User: The target is a DUF6985 domain-containing protein from Lactococcus, possibly just one domain of it, and the binder is a 115-residue nanobody.

Target: MENKVFGDVQFDYGWKTNLEFEFLGTVFFLVVNAKSYFEDEGITENQENAYTYFLQNRVEIQKKIENILLNSVSLQSKNRFTPNCLLIERDGKMGILFDDKADLDNGIVVTIIPELKILTQDEYL

Starting design: QLQLVESGGGLVQAGGSMRLSCAASRNIVRFDVGWHRQAPGKQRELVAKITRDGAAYADSVKGRFTISRDNTKNTVYLQMNSLKVEDTAVYYCAAFSYRRQKLYWGQGTQVTVSS

A model of the two together, with the target as the first chain:
Amino acid sequence: MENKVFGDVQFDYGWKTNLEFEFLGTVFFLVVNAKSYFEDEGITENQENAYTYFLQNRVEIQKKIENILLNSVSLQSKNRFTPNCLLIERDGKMGILFDDKADLDNGIVVTIIPELKILTQDEYL
Amino acid sequence: QLQLVESGGGLVQAGGSMRLSCAASRNIVRFDVGWHRQAPGKQRELVAKITRDGAAYADSVKGRFTISRDNTKNTVYLQMNSLKVEDTAVYYCAAFSYRRQKLYWGQGTQVTVSS
């Protein structure tokens, strides 16, 4: 499927594409997942708006995420958190999922919309 | 590692009801869980999914099937009412991990609806 904002996407429990994301000096490849229950639901306008906002503000969002993690959590090492997915809800809420080496079973989410916040994946998902 | 075990399938008369169960080997709160089915000669299709945001259904089963979850038992259910011959299929439980971006599948259970 071709989407005007996401580009080429494939459906696999959400509409998926890939994105390069720099975090603490390292470039990671994220799965971008525009959440969808069924293939015929497509991608919502809210999801398109959220991803457009993300793309237009990539550097600012990256720096805010780095700052909140460095200042709000006992970040013992630059490699504690590894980003892996930008998850965009049907209503346009979005966050980045991170693996956490200090909690291999859970991990965190740093939300971007509606607000910048750190949650555990148990709290968010 | 996640293991899923389906149960509750079998033979039922058209118009009847049946309840399928999917027992997970661990807590599945963070997973989206769905029921898929594959009829003879057809591709596997998602019929119902339950997430933290609620349940969603394929048009072909809306109003007849209900998906539910008991997190204390790590179990997801599919209540199938008003069954039709067209509902005959192998039914598979699947759990999707957002963290791993991966589906985990059960072995399937046969549902046969007789006229």

How does this design sit on the target?

Reply: Every structure and effect here is computed, not measured, and rests on how a predictive model rates the interface. Numbering runs sequentially along each chain, not by an antibody scheme.

Binder D32, H36, K49, F96 and L103 surround target Y13. CDR2 lies against target Y37 and F38, while binder Y98 in CDR3 rests on target K35, L87 and L125. Binder R30 and R99 form salt bridges with target D122 and D99, respectively.

User: What do R30T, T51D and R52K do together?

Reply: The design ranks higher and becomes the incumbent, the base for further changes. In CDR1, T30 still touches target D122 and L125 but lacks arginine's salt bridge and hydrogen bonds. In CDR2, D51 adds a salt bridge to target K35 and a hydrogen bond to Y37. Binder K52 trades hydrogen bonds with the backbone of target Y124 and L125 for a salt bridge to E89, despite lying near positive K35. The new charge pairs may outweigh the losses, but no single change can be credited.

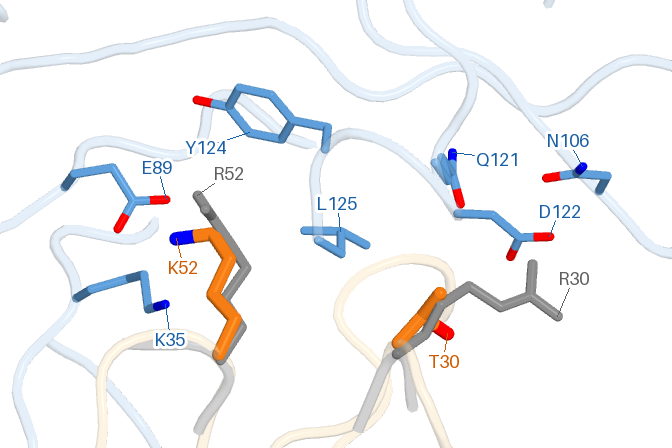
R30T and R52K near target K35, E89, D122 and L125, with old side chains gray, new ones orange and target residues blue. In every panel, a dashed line is a polar contact in that particular model; only those that persist from model to model count as bonds in the text.

User: What about T30Y?

Reply: It is expected to reduce affinity, so T30 stays. The tyrosine reaches target Q121 and hydrogen bonds to the backbone of D105, but leaves L125. Binder K49 also loses its bond to the backbone of target Y37. The new contacts apparently do not repay the shift.

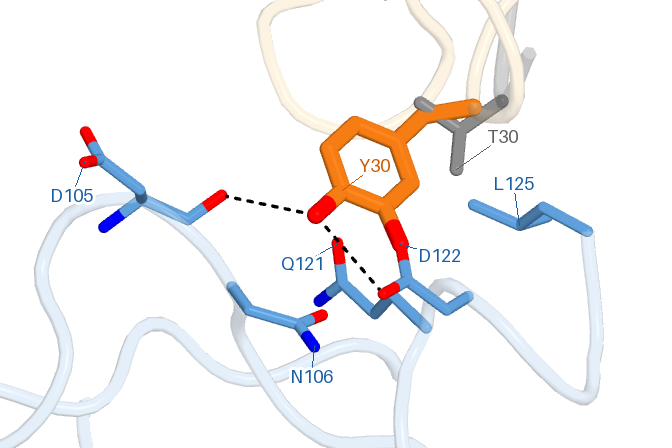
T30Y beside target D105, Q121, D122 and L125.

User: How do K49D, D51S and Y57N fare?

Reply: This CDR2 combination ranks lower and is dropped. Binder D49 loses lysine's packing on target Y13 and its bonds to the backbone of S36 and Y37. Binder S51 still bonds to target Y37 but cannot form the salt bridge with K35. Binder position 57 only grazes target F38 either way. The lost polar contacts are plausible causes, though their effects cannot be separated.

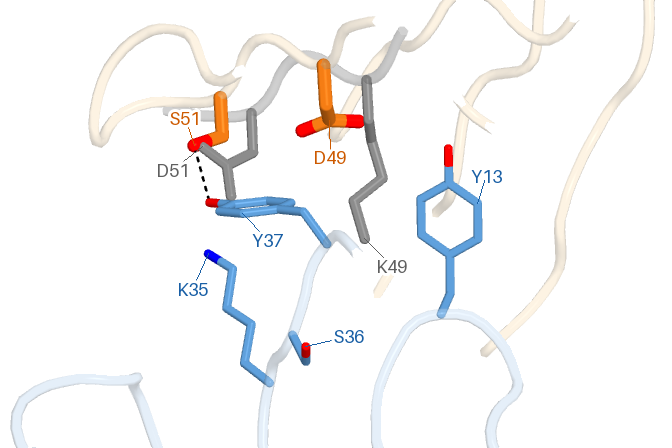
K49D and D51S with target Y13, K35, S36 and Y37.

User: And A56Y?

Reply: It is computed to be unfavorable, and A56 remains. This CDR2 alanine fits against both target Y37 and F38. Tyrosine adds a hydrogen bond to Y37, but both it and binder A58 lose contact with F38. A small side chain probably lets the loop lie against both rings.

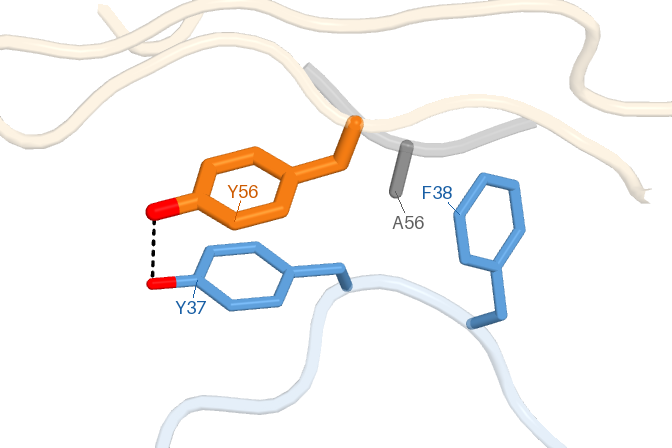
A56Y next to target Y37 and F38.

User: What happens with K52W?

Reply: It ranks far lower, leaving the incumbent in place. Binder K52 pairs with target E89 and lies against L125. Tryptophan removes the charge and adds bulk, either of which could matter, but the design has no reliably predicted placement from which to read new contacts.

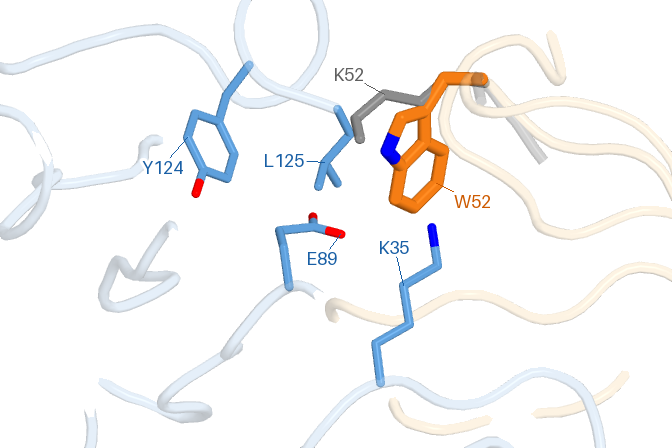
K52W with target K35, E89, Y124 and L125.

User: What about G34A, Y98D and L103F?

Reply: Together they are expected to reduce affinity greatly, and none is kept. In the incumbent, binder G34 and L103 border target Y13, while binder Y98 covers target K35, L87 and L125. Aspartate would poorly replace a ring against leucines, but the modelled complex is too uncertain to show this, and the other changes may contribute.

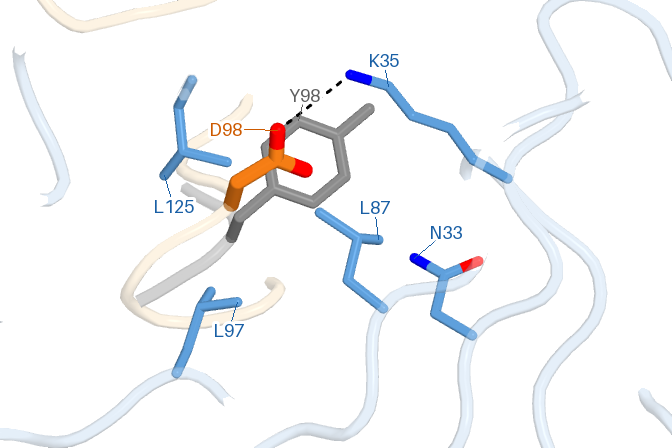
Y98D with target K35, L87, L97 and L125.

User: How does V29G compare?

Reply: It is computed to be favorable and joins the incumbent. This CDR1 position scarcely reaches target L125 as either valine or glycine, and binder K49 loses its bond to the backbone of target Y37. The contacts do not explain the gain.

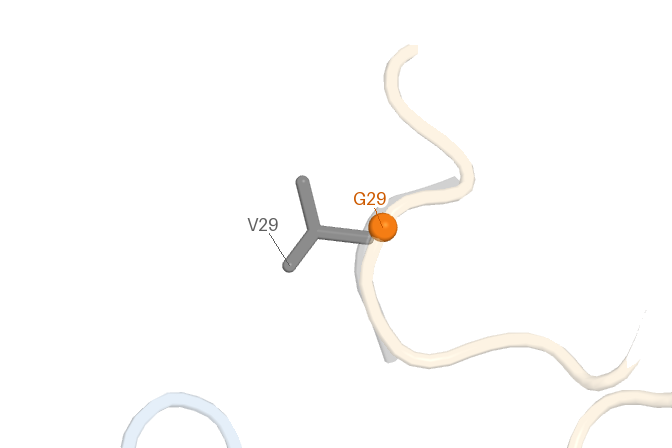
V29G, with no target residue close enough to draw.

User: What does R99N do?

Reply: The design ranks about level, so the incumbent keeps R99. By now this CDR3 arginine only skims the target. Asparagine hydrogen bonds to target N84, D99 and Q121, and binder R26 gains a salt bridge to target D105. However, binder T30, A56 and F96 lose their contacts with target L125, F38 and K16, respectively. The gains and losses may cancel.

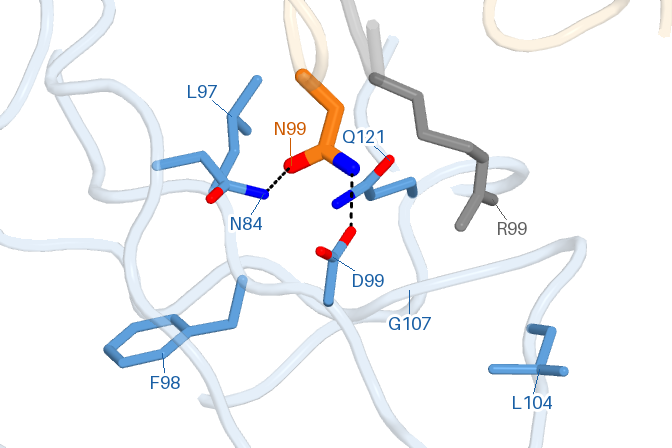
R99N among target N84, L97, D99 and Q121.

User: And D51P, K52Q and Y98S together?

Reply: They are computed to be strongly unfavorable and are discarded. They remove the CDR2 charges that pair with target K35 and E89, along with the CDR3 ring that lies on target L87 and L125. No dependable arrangement is predicted, so the new contacts are unknown, as is each change's share.

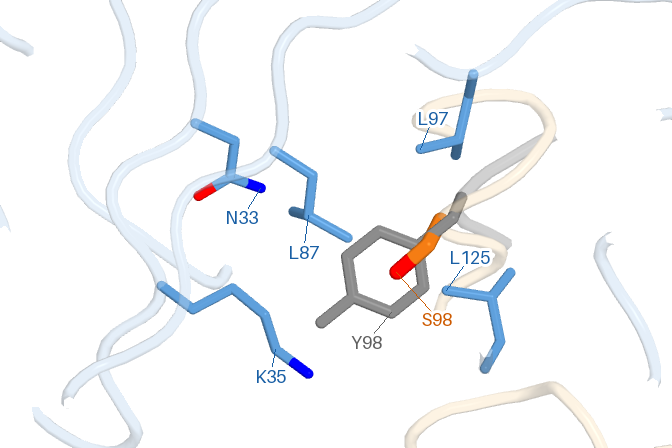
Y98S near target K35, L87, L97 and L125.

User: What about Y98E alone?

Reply: It is expected to reduce affinity sharply, so Y98 stays. The binder's placement is again uncertain, but this change isolates position 98. Although target K35 offers a positive charge nearby, tyrosine also covers L87 and L125, which suggests that this patch needs a broad nonpolar face more than a countercharge.

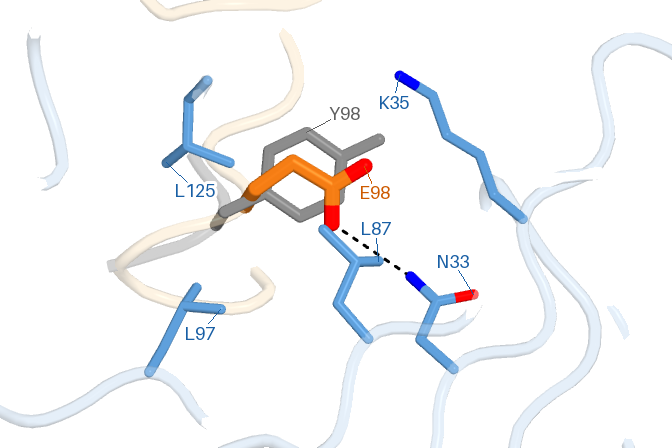
Y98E near target K35, L87, L97 and L125.

User: How does F96W fare?

Reply: It is expected to enhance affinity greatly, giving a new incumbent. Like phenylalanine, this CDR3 tryptophan lies against target Y13 and K16, and its larger ring may fill the space more fully. Elsewhere, the backbone of binder G54 gains a hydrogen bond to target Y37, and binder Y98 exchanges target K35 for L97. Binder T30 loses contact with target D122, and binder Q101 its bond to target K16.

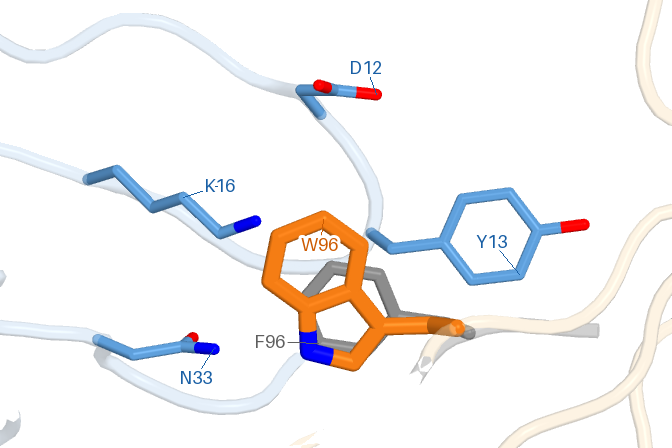
F96W with target D12, Y13, K16 and N33.

User: What comes of T30I, D53T and W96F?

Reply: The design ranks far lower and is set aside. Binder I30 meets target Q121 and D122 instead of L125. Binder T53 removes a negative charge near target E89 and bonds to Y37, but binder D51 now approaches that glutamate. Binder F96 touches target Y13 without K16, and binder G34 and H36 each lose an interaction with Y13. Undoing F96W probably contributes, given its effect alone, though the other changes may too.

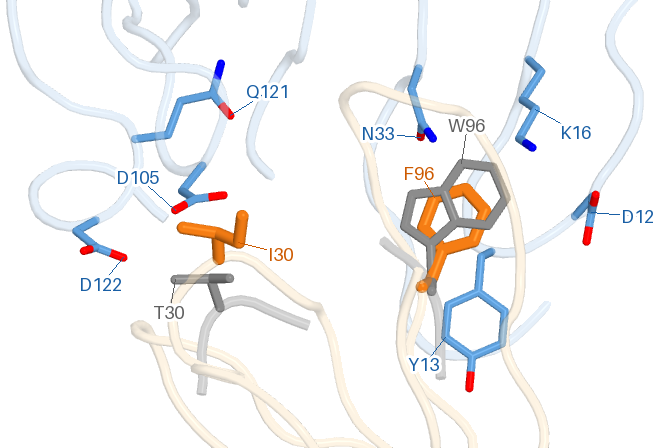
W96F and T30I with target Y13, K16, Q121 and D122.

User: What about D32I, G54S and Y57V?

Reply: The set is computed to be highly unfavorable, and the incumbent stands. Locally little differs: binder I32 still touches target Y13, binder S54 bonds to target Y37, and binder V57 remains at the edge of target F38. Elsewhere, binder G34, K52 and A58 lose their links to target Y13, E89 and F38, respectively. That suggests a wider shift in fit, which cannot be traced to one change.

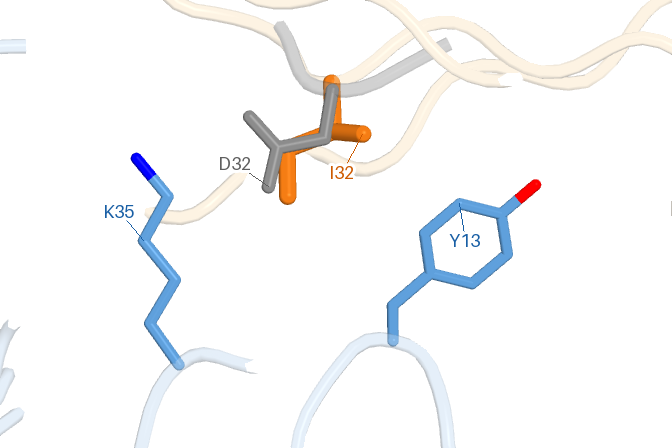
D32I beside target Y13 and K35.

User: And L103W?

Reply: It ranks far lower, so L103 is retained. Both side chains reach target Y13 from CDR3. With tryptophan, Y13 loses hydrogen bonds to binder H36 and the G34 backbone and gains one to binder D32, while binder K49 gains one to target Y37. The extra bulk seems to disturb how Y13 is seated.

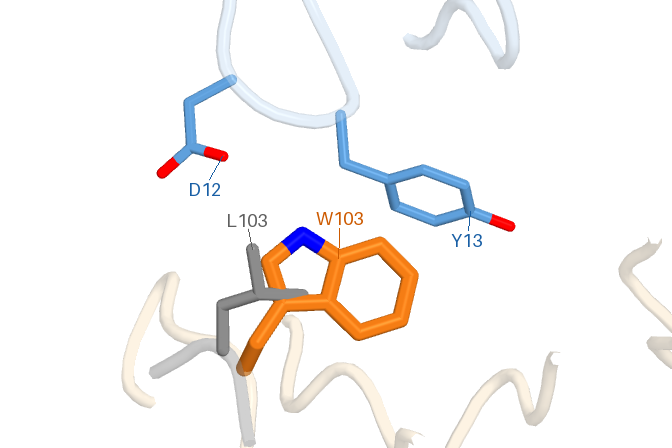
L103W beside target D12 and Y13.

User: What does R99T do?

Reply: It is expected to reduce affinity and is not adopted. In this incumbent, binder R99 lies against target D105. Threonine bonds to target Q121 instead, while binder R100 forms a salt bridge with D105. These apparently do not make up for the longer side chain.

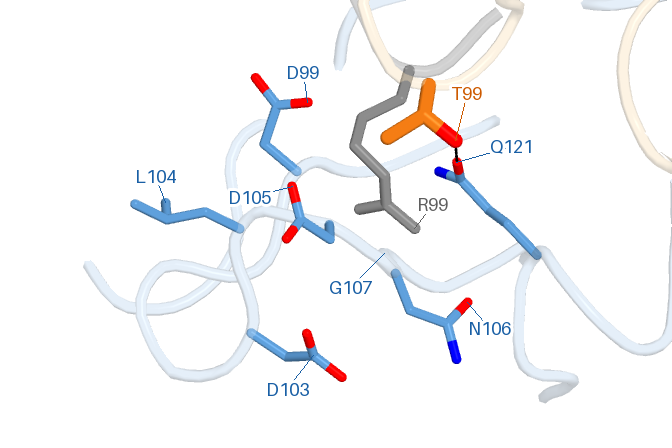
R99T near target D99, D105 and Q121.

User: How do G54L, Y98F and R99L compare?

Reply: They rank far lower, and none carries forward. Binder L54 touches target Y37 without glycine's backbone bond. The binder's new phenylalanine keeps target L87 and L125 but swaps L97 for K35. Binder L99 leaves target D105 for target F98, D99 and Q121, with a backbone bond to N84. Binder R100 gains a salt bridge to target D99, but binder K52 loses its own to target E89, and binder G34 its bond to target Y13. Any of the three changes could be responsible.

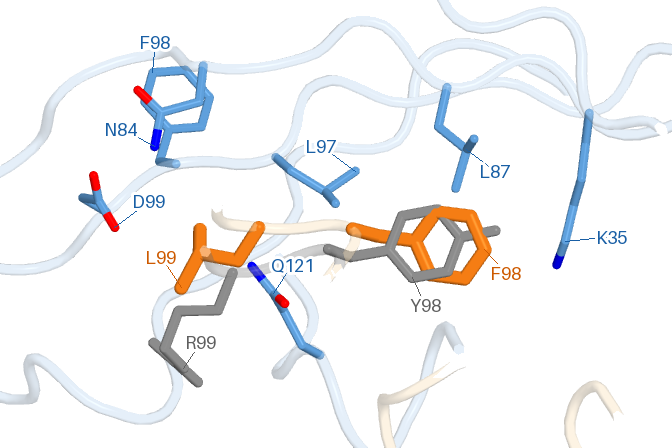
R99L and Y98F with target K35, N84, L87, F98, D99 and Q121.

User: What about G54A by itself?

Reply: It is computed to be unfavorable, so G54 stays. Glycine's backbone hydrogen bonds to target Y37, whereas alanine hardly reaches that residue. Glycine allows backbone angles that other residues resist, and CDR2 may need that freedom here.

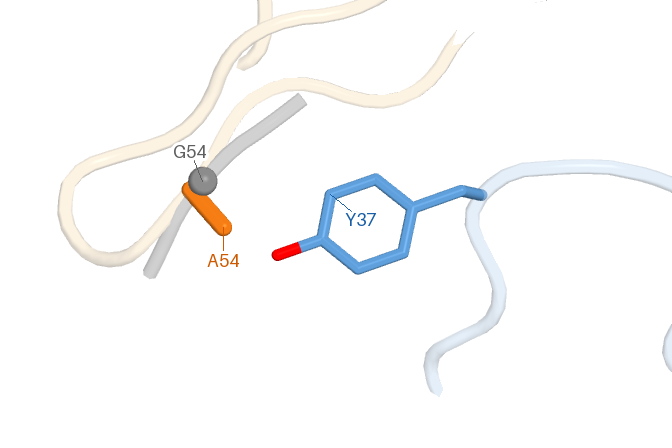
G54A next to target Y37.

User: And R99S?

Reply: It is expected to reduce affinity substantially, and R99 remains. Serine gives up the contact with target D105 and only brushes D99 and Q121. Farther away, binder D32 and G34 lose their interactions with target Y13, and binder G54 its bond to target Y37. A poorly engaged residue here may let the whole binder shift.

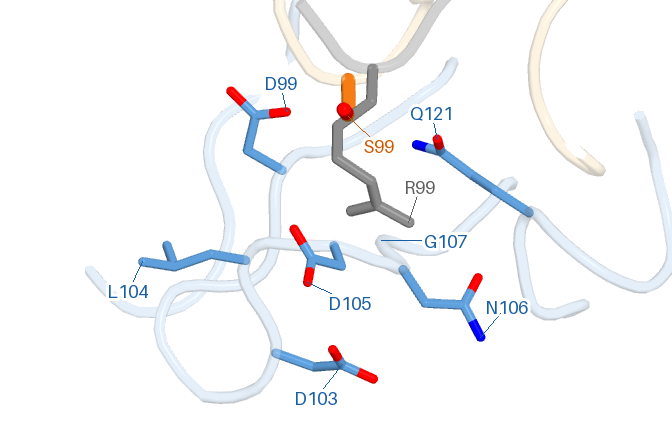
R99S near target D99, D105 and Q121.

User: Which design is best overall, and what does this target want?

Reply: The best is the incumbent with V29G, R30T, T51D, R52K and F96W. It ranks far higher than the start, and its interface is predicted with confidence.

Final design: QLQLVESGGGLVQAGGSMRLSCAASRNIGTFDVGWHRQAPGKQRELVAKIDKDGAAYADSVKGRFTISRDNTKNTVYLQMNSLKVEDTAVYYCAAWSYRRQKLYWGQGTQVTVSS

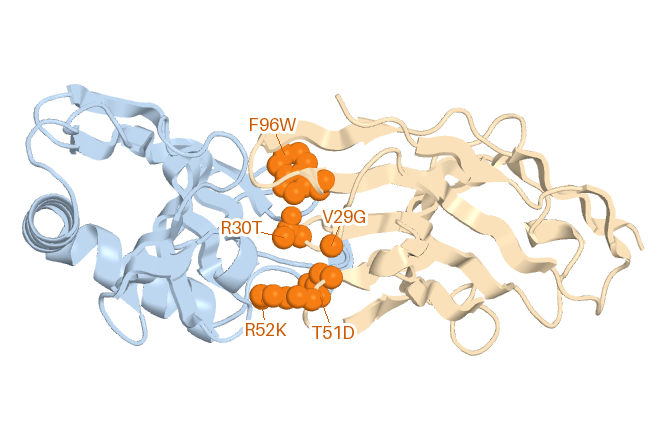
The whole final complex, with the target pale blue, the binder pale orange and side chains that differ from the start as orange spheres.

The predictions favor a close fit around target Y13, built from binder D32, G34, H36, K49, W96 and L103. Bulk must be placed precisely: tryptophan is strongly favored at 96 and strongly disfavored at 103. Over target L87, L97 and L125, they favor tyrosine's ring at binder 98.

In CDR2, they favor acidic D51 facing target K35, basic K52 facing target E89, and K49 reaching the backbone of target S36, although the evidence for 49 and 51 comes only from combined changes. Small binder residues, G54 and A56, suit the surface formed by target Y37 and F38. In CDR1, glycine is preferred to valine at 29, and threonine to tyrosine at 30. At binder 99, arginine is preferred to serine or threonine, while asparagine ranks about level with it in the F96 background.

The predictions argue against an acid at binder 98, large rings at 52 or 56, and gaining peripheral contacts at the cost of the hydrogen bonds that hold target Y13.